Minibinder design against a Gossypium RING-type E3 ubiquitin transferase

The target is a RING-type E3 ubiquitin transferase from Gossypium, or possibly one domain of it.

Target sequence: MHLRLDTDVLEIQSHQEELKVRISELERSLALYRSRNSVVELKASLCKIEEMKKRIEELEYVLQSCEHRIEFLEGNEERWKEQLYHSQNQIQNRDYIMGRAVAQIQKVDDQLQTMAMQANVLSVKYELESDQGQELASLLKEVKALSIKAKPYL

Starting binder sequence: MSILEEAKKLLIRVISFMISFISYMIENPDDPDIEVDEEELEELKEDKEIFQKMIEELEKEIQ

The predicted pose of the binder on its target:
Amino acid sequence: MHLRLDTDVLEIQSHQEELKVRISELERSLALYRSRNSVVELKASLCKIEEMKKRIEELEYVLQSCEHRIEFLEGNEERWKEQLYHSQNQIQNRDYIMGRAVAQIQKVDDQLQTMAMQANVLSVKYELESDQGQELASLLKEVKALSIKAKPYL
Amino acid sequence: MSILEEAKKLLIRVISFMISFISYMIENPDDPDIEVDEEELEELKEDKEIFQKMIEELEKEIQ
């Protein structure tokens, strides 16, 4: 009975030592697992950071390209505005010259009609000779032809 | 401008005809086809002078 109790205590002590060794092994395995998981998470985060850096660099390149294009387009707009201003001034000058030309044609045509009328009055009042009457008739035909020719310009 | 120059040249020819005819009337007051009194004669001389000035102006414009 007493010898059996001593054997039972030794068996329990041996089991305690086995359990302590197993707990120590499991604690070591858990520490290695946590350390490895922390390294895996760090590597994943570093990969994401590197991907984000590459995306930032691409966006910076695109932004710089857009800025250069904007500067180019703004420069072209200023040149276009200057060309438009000069073209508008040229058109205004042409309109002024044309207006003066039309006024001159109208004035001369009015003078022709007045002189032709006076010539006709003289021919009736003073009974022109045949040669003078033929010359006047020719001139009046030319005045009429010129008035028709001038009409599209008025 | 071709048409403006044509018009001015034609106007000179019409005025020149008028001057030629007025000059004939002034120089031939006794012509039975031309019955011009003294008042009309004076008016014709004034008109001739006006027409001569008109020709001078038109000729300057053409050059």

All structures and effects on binding here are a prediction model's estimates, not measurements.

The first candidate makes the swaps L10I, F21E and E40D in the starting binder. On the binder's first helix, Leu10 rests against target Leu112, Glu142, Val143 and Leu146, and Phe21 against target Leu122, Tyr126 and Leu128. Glu40, on the second helix, forms a salt bridge with target Lys125. With these swaps, the predicted affinity falls sharply, so the starting binder remains the parent sequence, the best design so far. No reliable pose emerges. A charge at position 21 plausibly suits its oily surroundings poorly, though the other swaps may contribute.

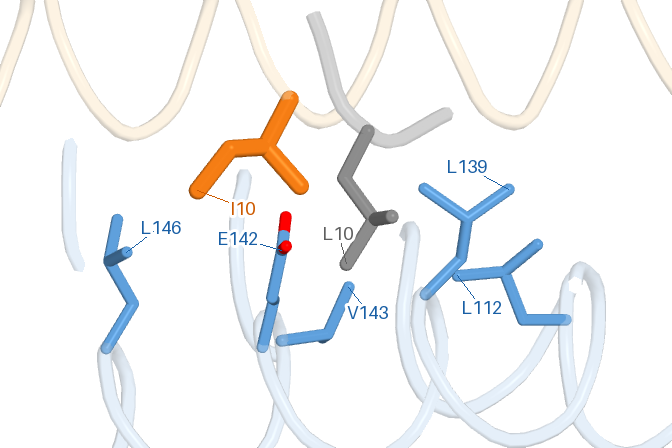
L10I beside target Leu112, Val143 and Leu146, with the old side chain gray, the new one orange and target residues blue. These views use one predicted model apiece and draw its polar contacts as dashes; the text counts only contacts that most of the models share.

The next candidate combines M1W, L10F and L11K. Binder Met1 has no lasting contact, while Leu10 and Leu11 share target Leu112, with Leu11 also reaching target Gln111 and Met115. Relative to the parent sequence, this probably binds far worse, and it is dropped. Its position on the target is uncertain. Lysine may bring charge into a hydrophobic patch just as phenylalanine crowds it.

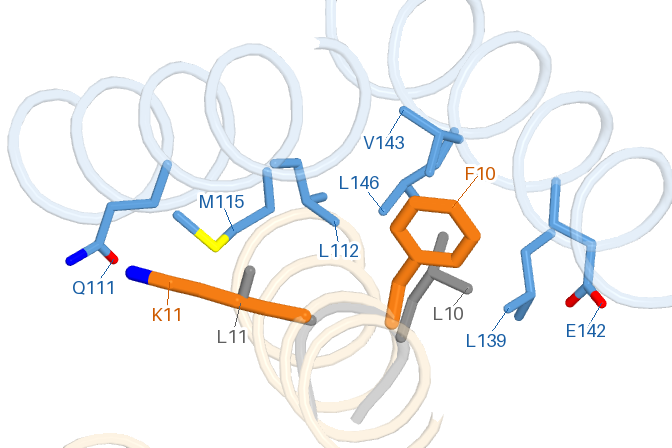
L10F and L11K, overlaid on the parent's pose, near target Leu112, Met115 and Leu146.

L10Y and L11I change the same two leucines around target Leu112, while D33A removes a binder loop charge lying near the like-charged target Glu127. The binding outlook is likely very negative, and the parent stays. The model cannot place this candidate with confidence. Any relief of repulsion may be outweighed by tyrosine's bulk or by isoleucine, which branches nearer the backbone than leucine.

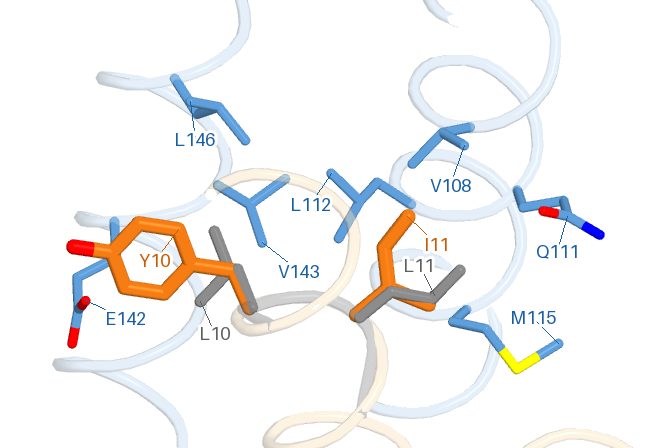
L10Y and L11I, overlaid on the parent's pose, near target Leu112, Met115 and Val143.

Next come E6Y, L11R and D33N. Binder Glu6 pairs with target Lys149, Leu11 lies against target Leu112 and Met115, and Asp33 is near target Glu127. With these swaps, the expected affinity drops steeply, so none is kept. There is no dependable pose, but losing a salt bridge while charging a hydrophobic position is a plausible cause.

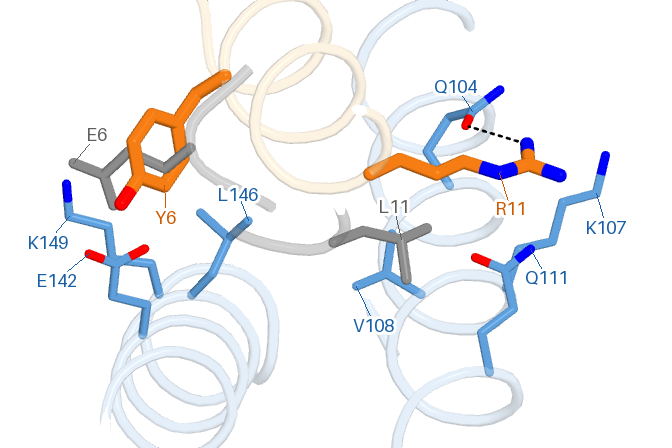
L11R and E6Y with target Val108, Gln111, Leu146 and Lys149.

Another candidate carries M1S, E40I and M54K. Of the binder residues replaced, only Glu40 holds a steady contact, its salt bridge to target Lys125. It probably binds much worse than the parent sequence and is set aside. The complex is not confidently modelled. Isoleucine cannot pair with lysine, but Met54 might also matter to the binder's own fold.

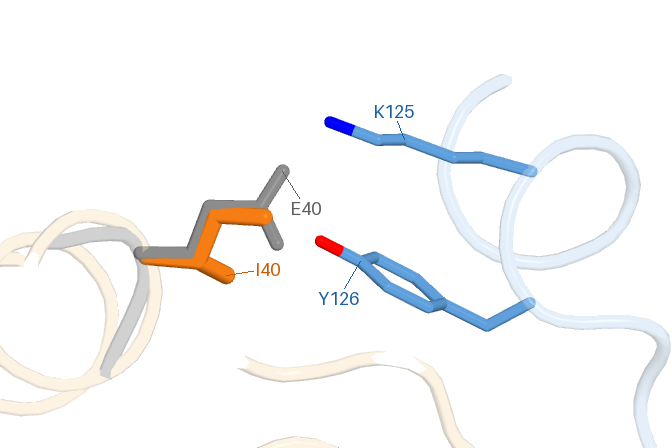
E40I, overlaid on the parent's pose, beside target Lys125 and Tyr126.

E6R, L10E and D33R replace the binder's partner for target Lys149, its leucine against target Val143 and Leu146, and its aspartate near target Glu127. The outlook for binding is likely strongly negative, leaving the parent unchanged. No clear pose results. Arg6 would face another positive charge, and Glu10 would sit among hydrophobic residues and near target Glu142, so either could be responsible.

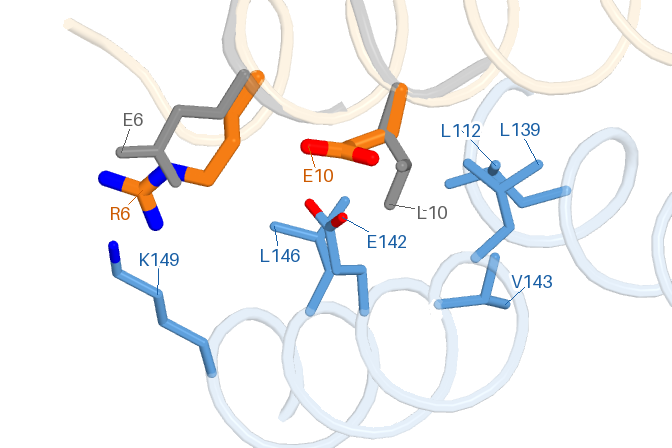
L10E and E6R, overlaid on the parent's pose, near target Glu142, Leu146 and Lys149.

The following candidate has K8Y, V36S and F51S. Binder Lys8 leans on target Val108, loop residue Val36 grazes target Tyr126, and Phe51 on the second helix covers target Met115. With these swaps, the predicted affinity falls a long way, and they are discarded. The docking is uncertain. Two small polar serines may remove hydrophobic support from both the interface and the binder's core.

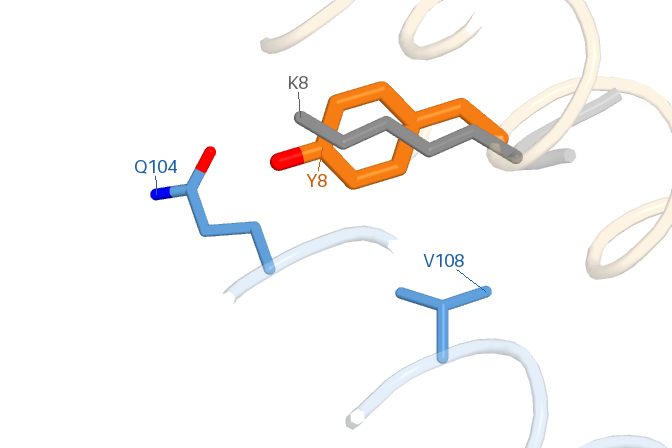
K8Y beside target Gln104 and Val108.

A7W and F17M both alter the first helix. Binder Ala7 nestles against target Val108 and Leu146, and Phe17 spreads across target Leu128, Gln132, Glu135, Leu136 and Leu139. Relative to the parent sequence, the pair probably binds far worse and is not retained. No trustworthy pose is found. Tryptophan may simply be too big for alanine's space, and methionine lacks the ring's broad face.

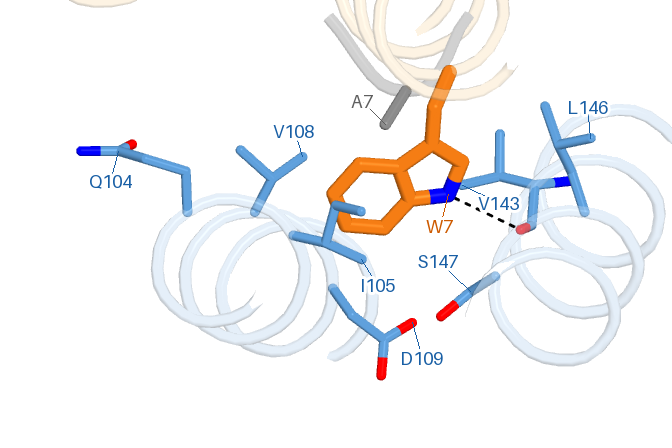
A7W among target Ile105, Val108, Val143 and Leu146.

K8R, L11Q and F17I change the binder residues that meet target Val108, target Leu112 and Met115, and target Leu136 and Leu139, respectively. The binding outlook is likely very poor, so the parent stands. The model settles on no convincing arrangement. Arginine resembles lysine, which makes the polar Gln11 and smaller Ile17 the likelier causes.

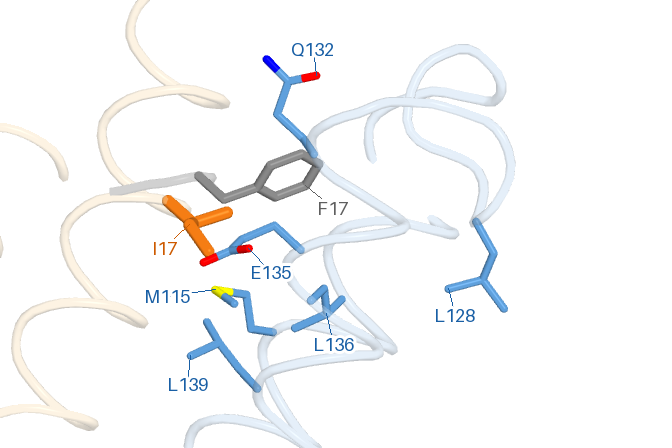
F17I near target Leu128, Gln132, Leu136 and Leu139.

The next swaps are V14I, F17L and E40Q. Binder Val14 touches target Met115 and Leu139, Phe17 shares that leucine, and Glu40 pairs with target Lys125. With these swaps, the computed affinity drops heavily, and the candidate is rejected. Its pose is unreliable. Each change is chemically modest, but together they may disturb a close fit around target Leu139 while giving up a charge pair.

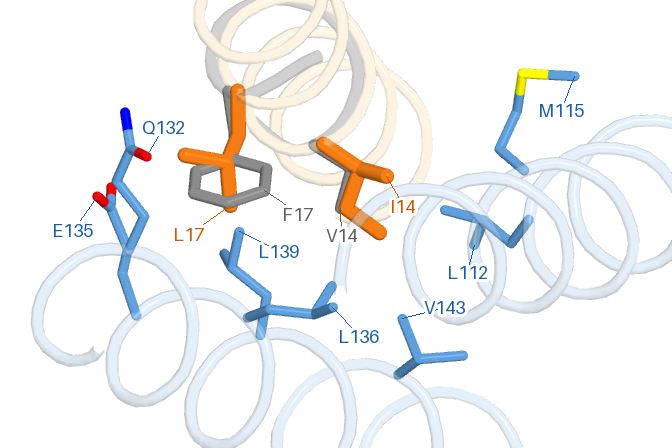
F17L and V14I near target Met115, Leu136 and Leu139.

M1F, I3Y and E40A follow. Binder Met1 has no regular partner, Ile3 sits against target Lys149, Ala150 and Tyr153, and Glu40 bridges to target Lys125. This candidate probably binds far worse than the parent sequence, which is kept. No binding mode is well supported. Tyrosine may be too large at position 3, and the salt bridge is again forfeited.

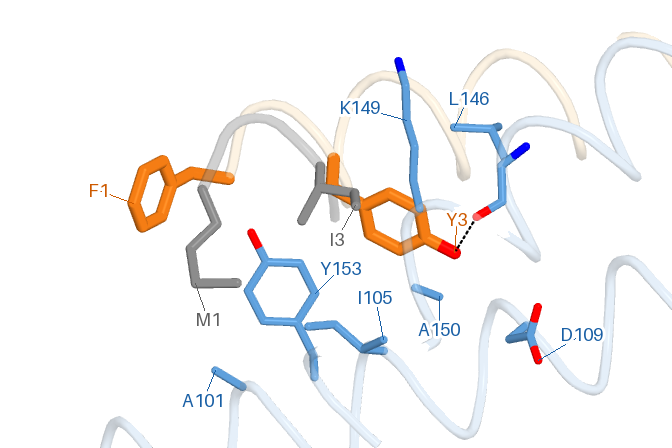
I3Y and M1F near target Ile105, Lys149, Ala150 and Tyr153.

Another candidate joins E6L, L10F and M18W. Binder Glu6 pairs with target Lys149, Leu10 meets target Leu112 and Leu146, and Met18 lies along target Gln118, Ala119 and Leu122. The outlook for binding is likely sharply negative, and nothing carries forward. The placement is doubtful. All three replacements are hydrophobic, but the rings may hold the helices apart, and leucine cannot form the salt bridge.

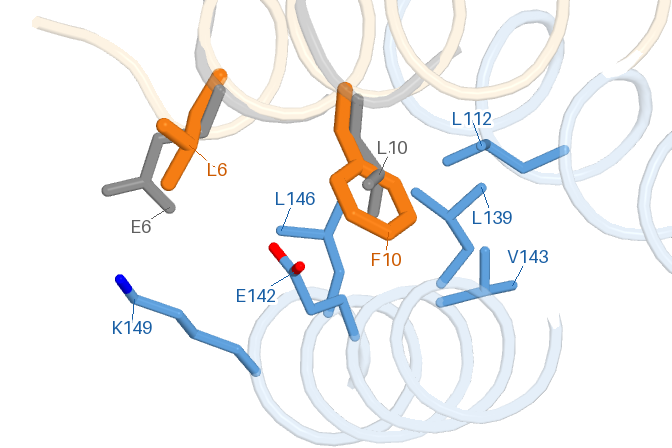
L10F and E6L, overlaid on the parent's pose, near target Leu112, Leu146 and Lys149.

Next are D33S, I34V and F51Y. In the binder's loop, Asp33 is close to target Glu127 and Ile34 has no steady contact, while Phe51 covers target Met115. With these swaps, the predicted affinity rises, and this becomes the parent sequence. Tyr51 keeps target Met115 and adds a hydrogen bond to target Gln118. Ser33 brushes target Tyr126, Val34 still has no lasting partner, and binder Met18 now also reaches target Met115. The added hydroxyl and the removal of repulsion could both help, and their shares cannot be separated.

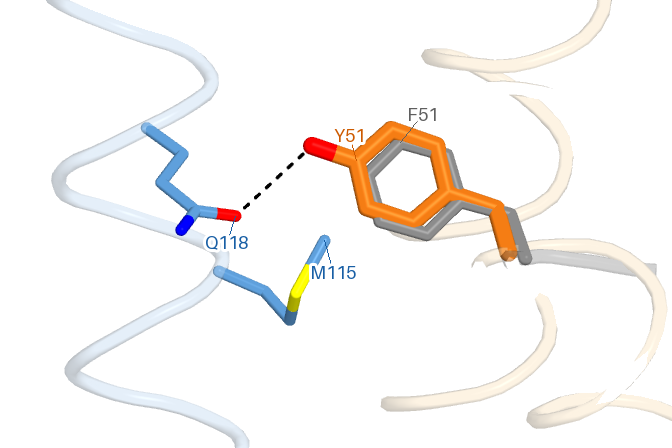
F51Y beside target Met115 and Gln118.

E6A, K8E and Y51R are made in this new parent. Binder Glu6 pairs with target Lys149, Lys8 touches target Val108, and Tyr51 engages target Met115 and Gln118. Relative to the parent sequence, the candidate probably binds far worse and is dropped. No credible pose remains. Arginine can donate hydrogen bonds but is probably a poor cover for methionine, and Ala6 gives up the salt bridge.

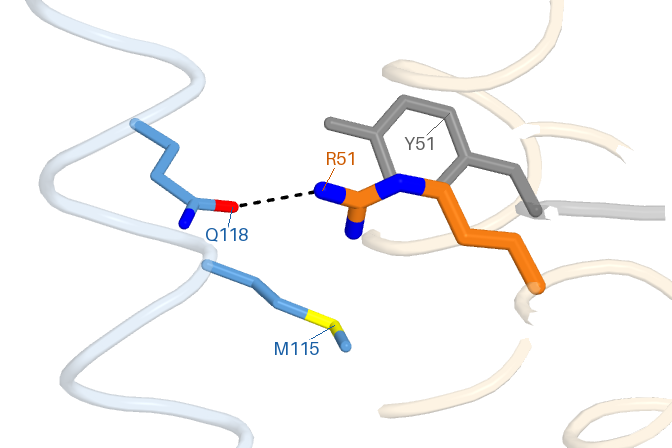
Y51R beside target Met115 and Gln118.

The next candidate has F21M, Y24F and E42K. Binder Phe21 now contacts target Leu122, Tyr126, Leu128 and Gln132, Tyr24 only skims target Glu129, and Glu42 has no steady partner. The binding outlook is likely positive, and all three swaps enter the parent sequence. Met21 keeps those contacts except target Gln132, Phe24 settles on target Tyr126, and Lys42 stays uninvolved. Binder Ile22 gains target Leu122, Val34 gains target Tyr126, and Ser33 forms a backbone hydrogen bond with target Glu127. Flexible methionine, hydrophobic where the earlier glutamate was charged, may let this end of the binder close around the target's loop, though no swap is tested alone.

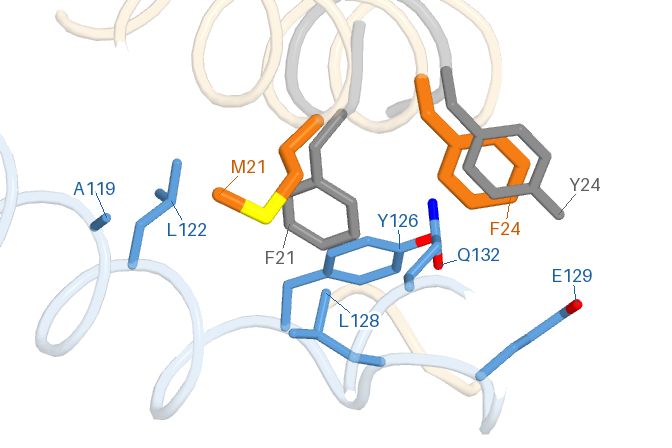
F21M and Y24F near target Leu122, Tyr126, Leu128 and Glu129.

F17L and F24L each exchange a binder ring for leucine. Phe17 currently touches target Glu135, Leu136 and Leu139, and Phe24 touches target Tyr126. With these swaps, the modelled affinity falls sharply, so both rings stay. Leu17 keeps the same partners, but Leu24 leaves target Tyr126 and only grazes target Gln132. Binder Met21 trades target Tyr126 for Ser123, and Ser33 loses its backbone bond, although Val36 gains target Tyr126. This suggests a loosened grip on the target's loop, but a poorer fit at position 17 may also count.

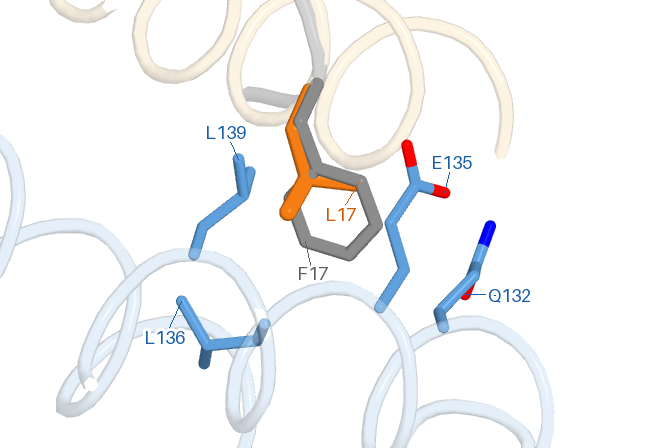
F17L near target Gln132, Glu135, Leu136 and Leu139.

Another candidate carries L10Y, F24W and M25Y. Binder Leu10 sits against target Leu112, Glu142, Val143 and Leu146, Phe24 and Met25 both meet target Tyr126, and Met25 also touches target Leu122. It probably binds much worse than the parent sequence and is not kept. The model offers no firm pose. Every swap adds bulk, so crowding is a reasonable guess.

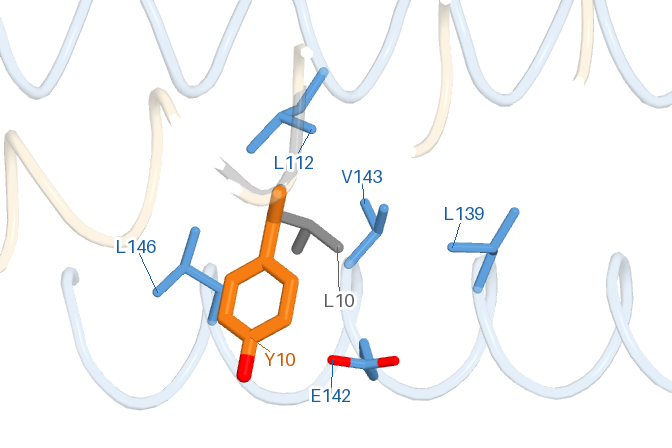
L10Y, overlaid on the parent's pose, near target Leu112, Val143 and Leu146.

I3L and E35D come next. Binder Ile3 contacts target Ile105, Lys149, Ala150 and Tyr153, while loop residue Glu35 just brushes target Lys125. The outlook for binding is likely positive, and both swaps are carried forward. Leu3 exchanges target Ile105 for Leu146, Asp35 makes a backbone hydrogen bond with target Lys125, and binder Phe17 regains target Leu128. Leucine may fit the target helix better without tyrosine's bulk. Since the new bond joins backbones, aspartate's part may be to shape the loop. Either swap could account for the gain.

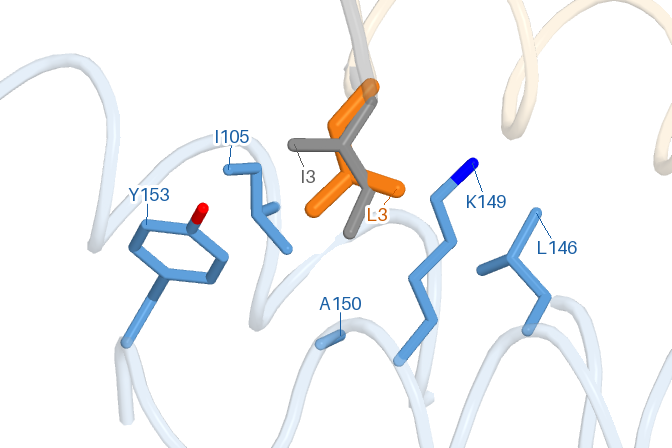
I3L among target Ile105, Leu146, Lys149, Ala150 and Tyr153.

That candidate is the best overall, carrying I3L, F21M, Y24F, D33S, I34V, E35D, E42K and F51Y. Its interface is modelled with confidence, and it is predicted to bind far better than the starting binder.

Final binder sequence: MSLLEEAKKLLIRVISFMISMISFMIENPDDPSVDVDEEELKELKEDKEIYQKMIEELEKEIQ

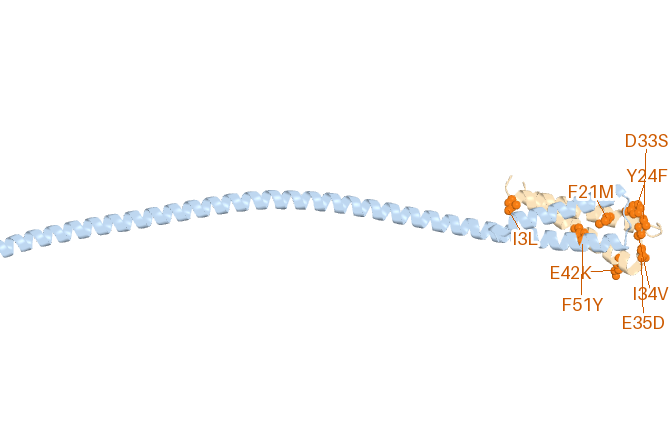
The whole final complex, with the target pale blue, the binder pale orange and side chains that differ from the start as orange spheres.

For this target, the predictions favor a binder helix with a closely fitted hydrophobic face. That means leucine at binder positions 3, 10 and 11, small alanine at 7, valine at 14, phenylalanine at 17 and methionine at 18, together covering target Val108, Leu112, Met115, Leu139 and Leu146. Around target Leu122 and Tyr126, they favor methionine at 21 and 25 and phenylalanine at 24, beside a loop with neutral Ser33 and with Asp35 that bonds to the target's backbone. At the edges, they favor binder Glu6, Arg13 and Glu40 opposite target Lys149, Glu142 and Lys125, and binder Tyr51 for target Met115 and Gln118.

The predictions disfavor charges on the hydrophobic face, large rings where small or aliphatic residues fit, leucine in place of the rings at 17 and 24, and broken salt bridges. Every candidate changes several residues at once, so these preferences are inferences from combinations of swaps.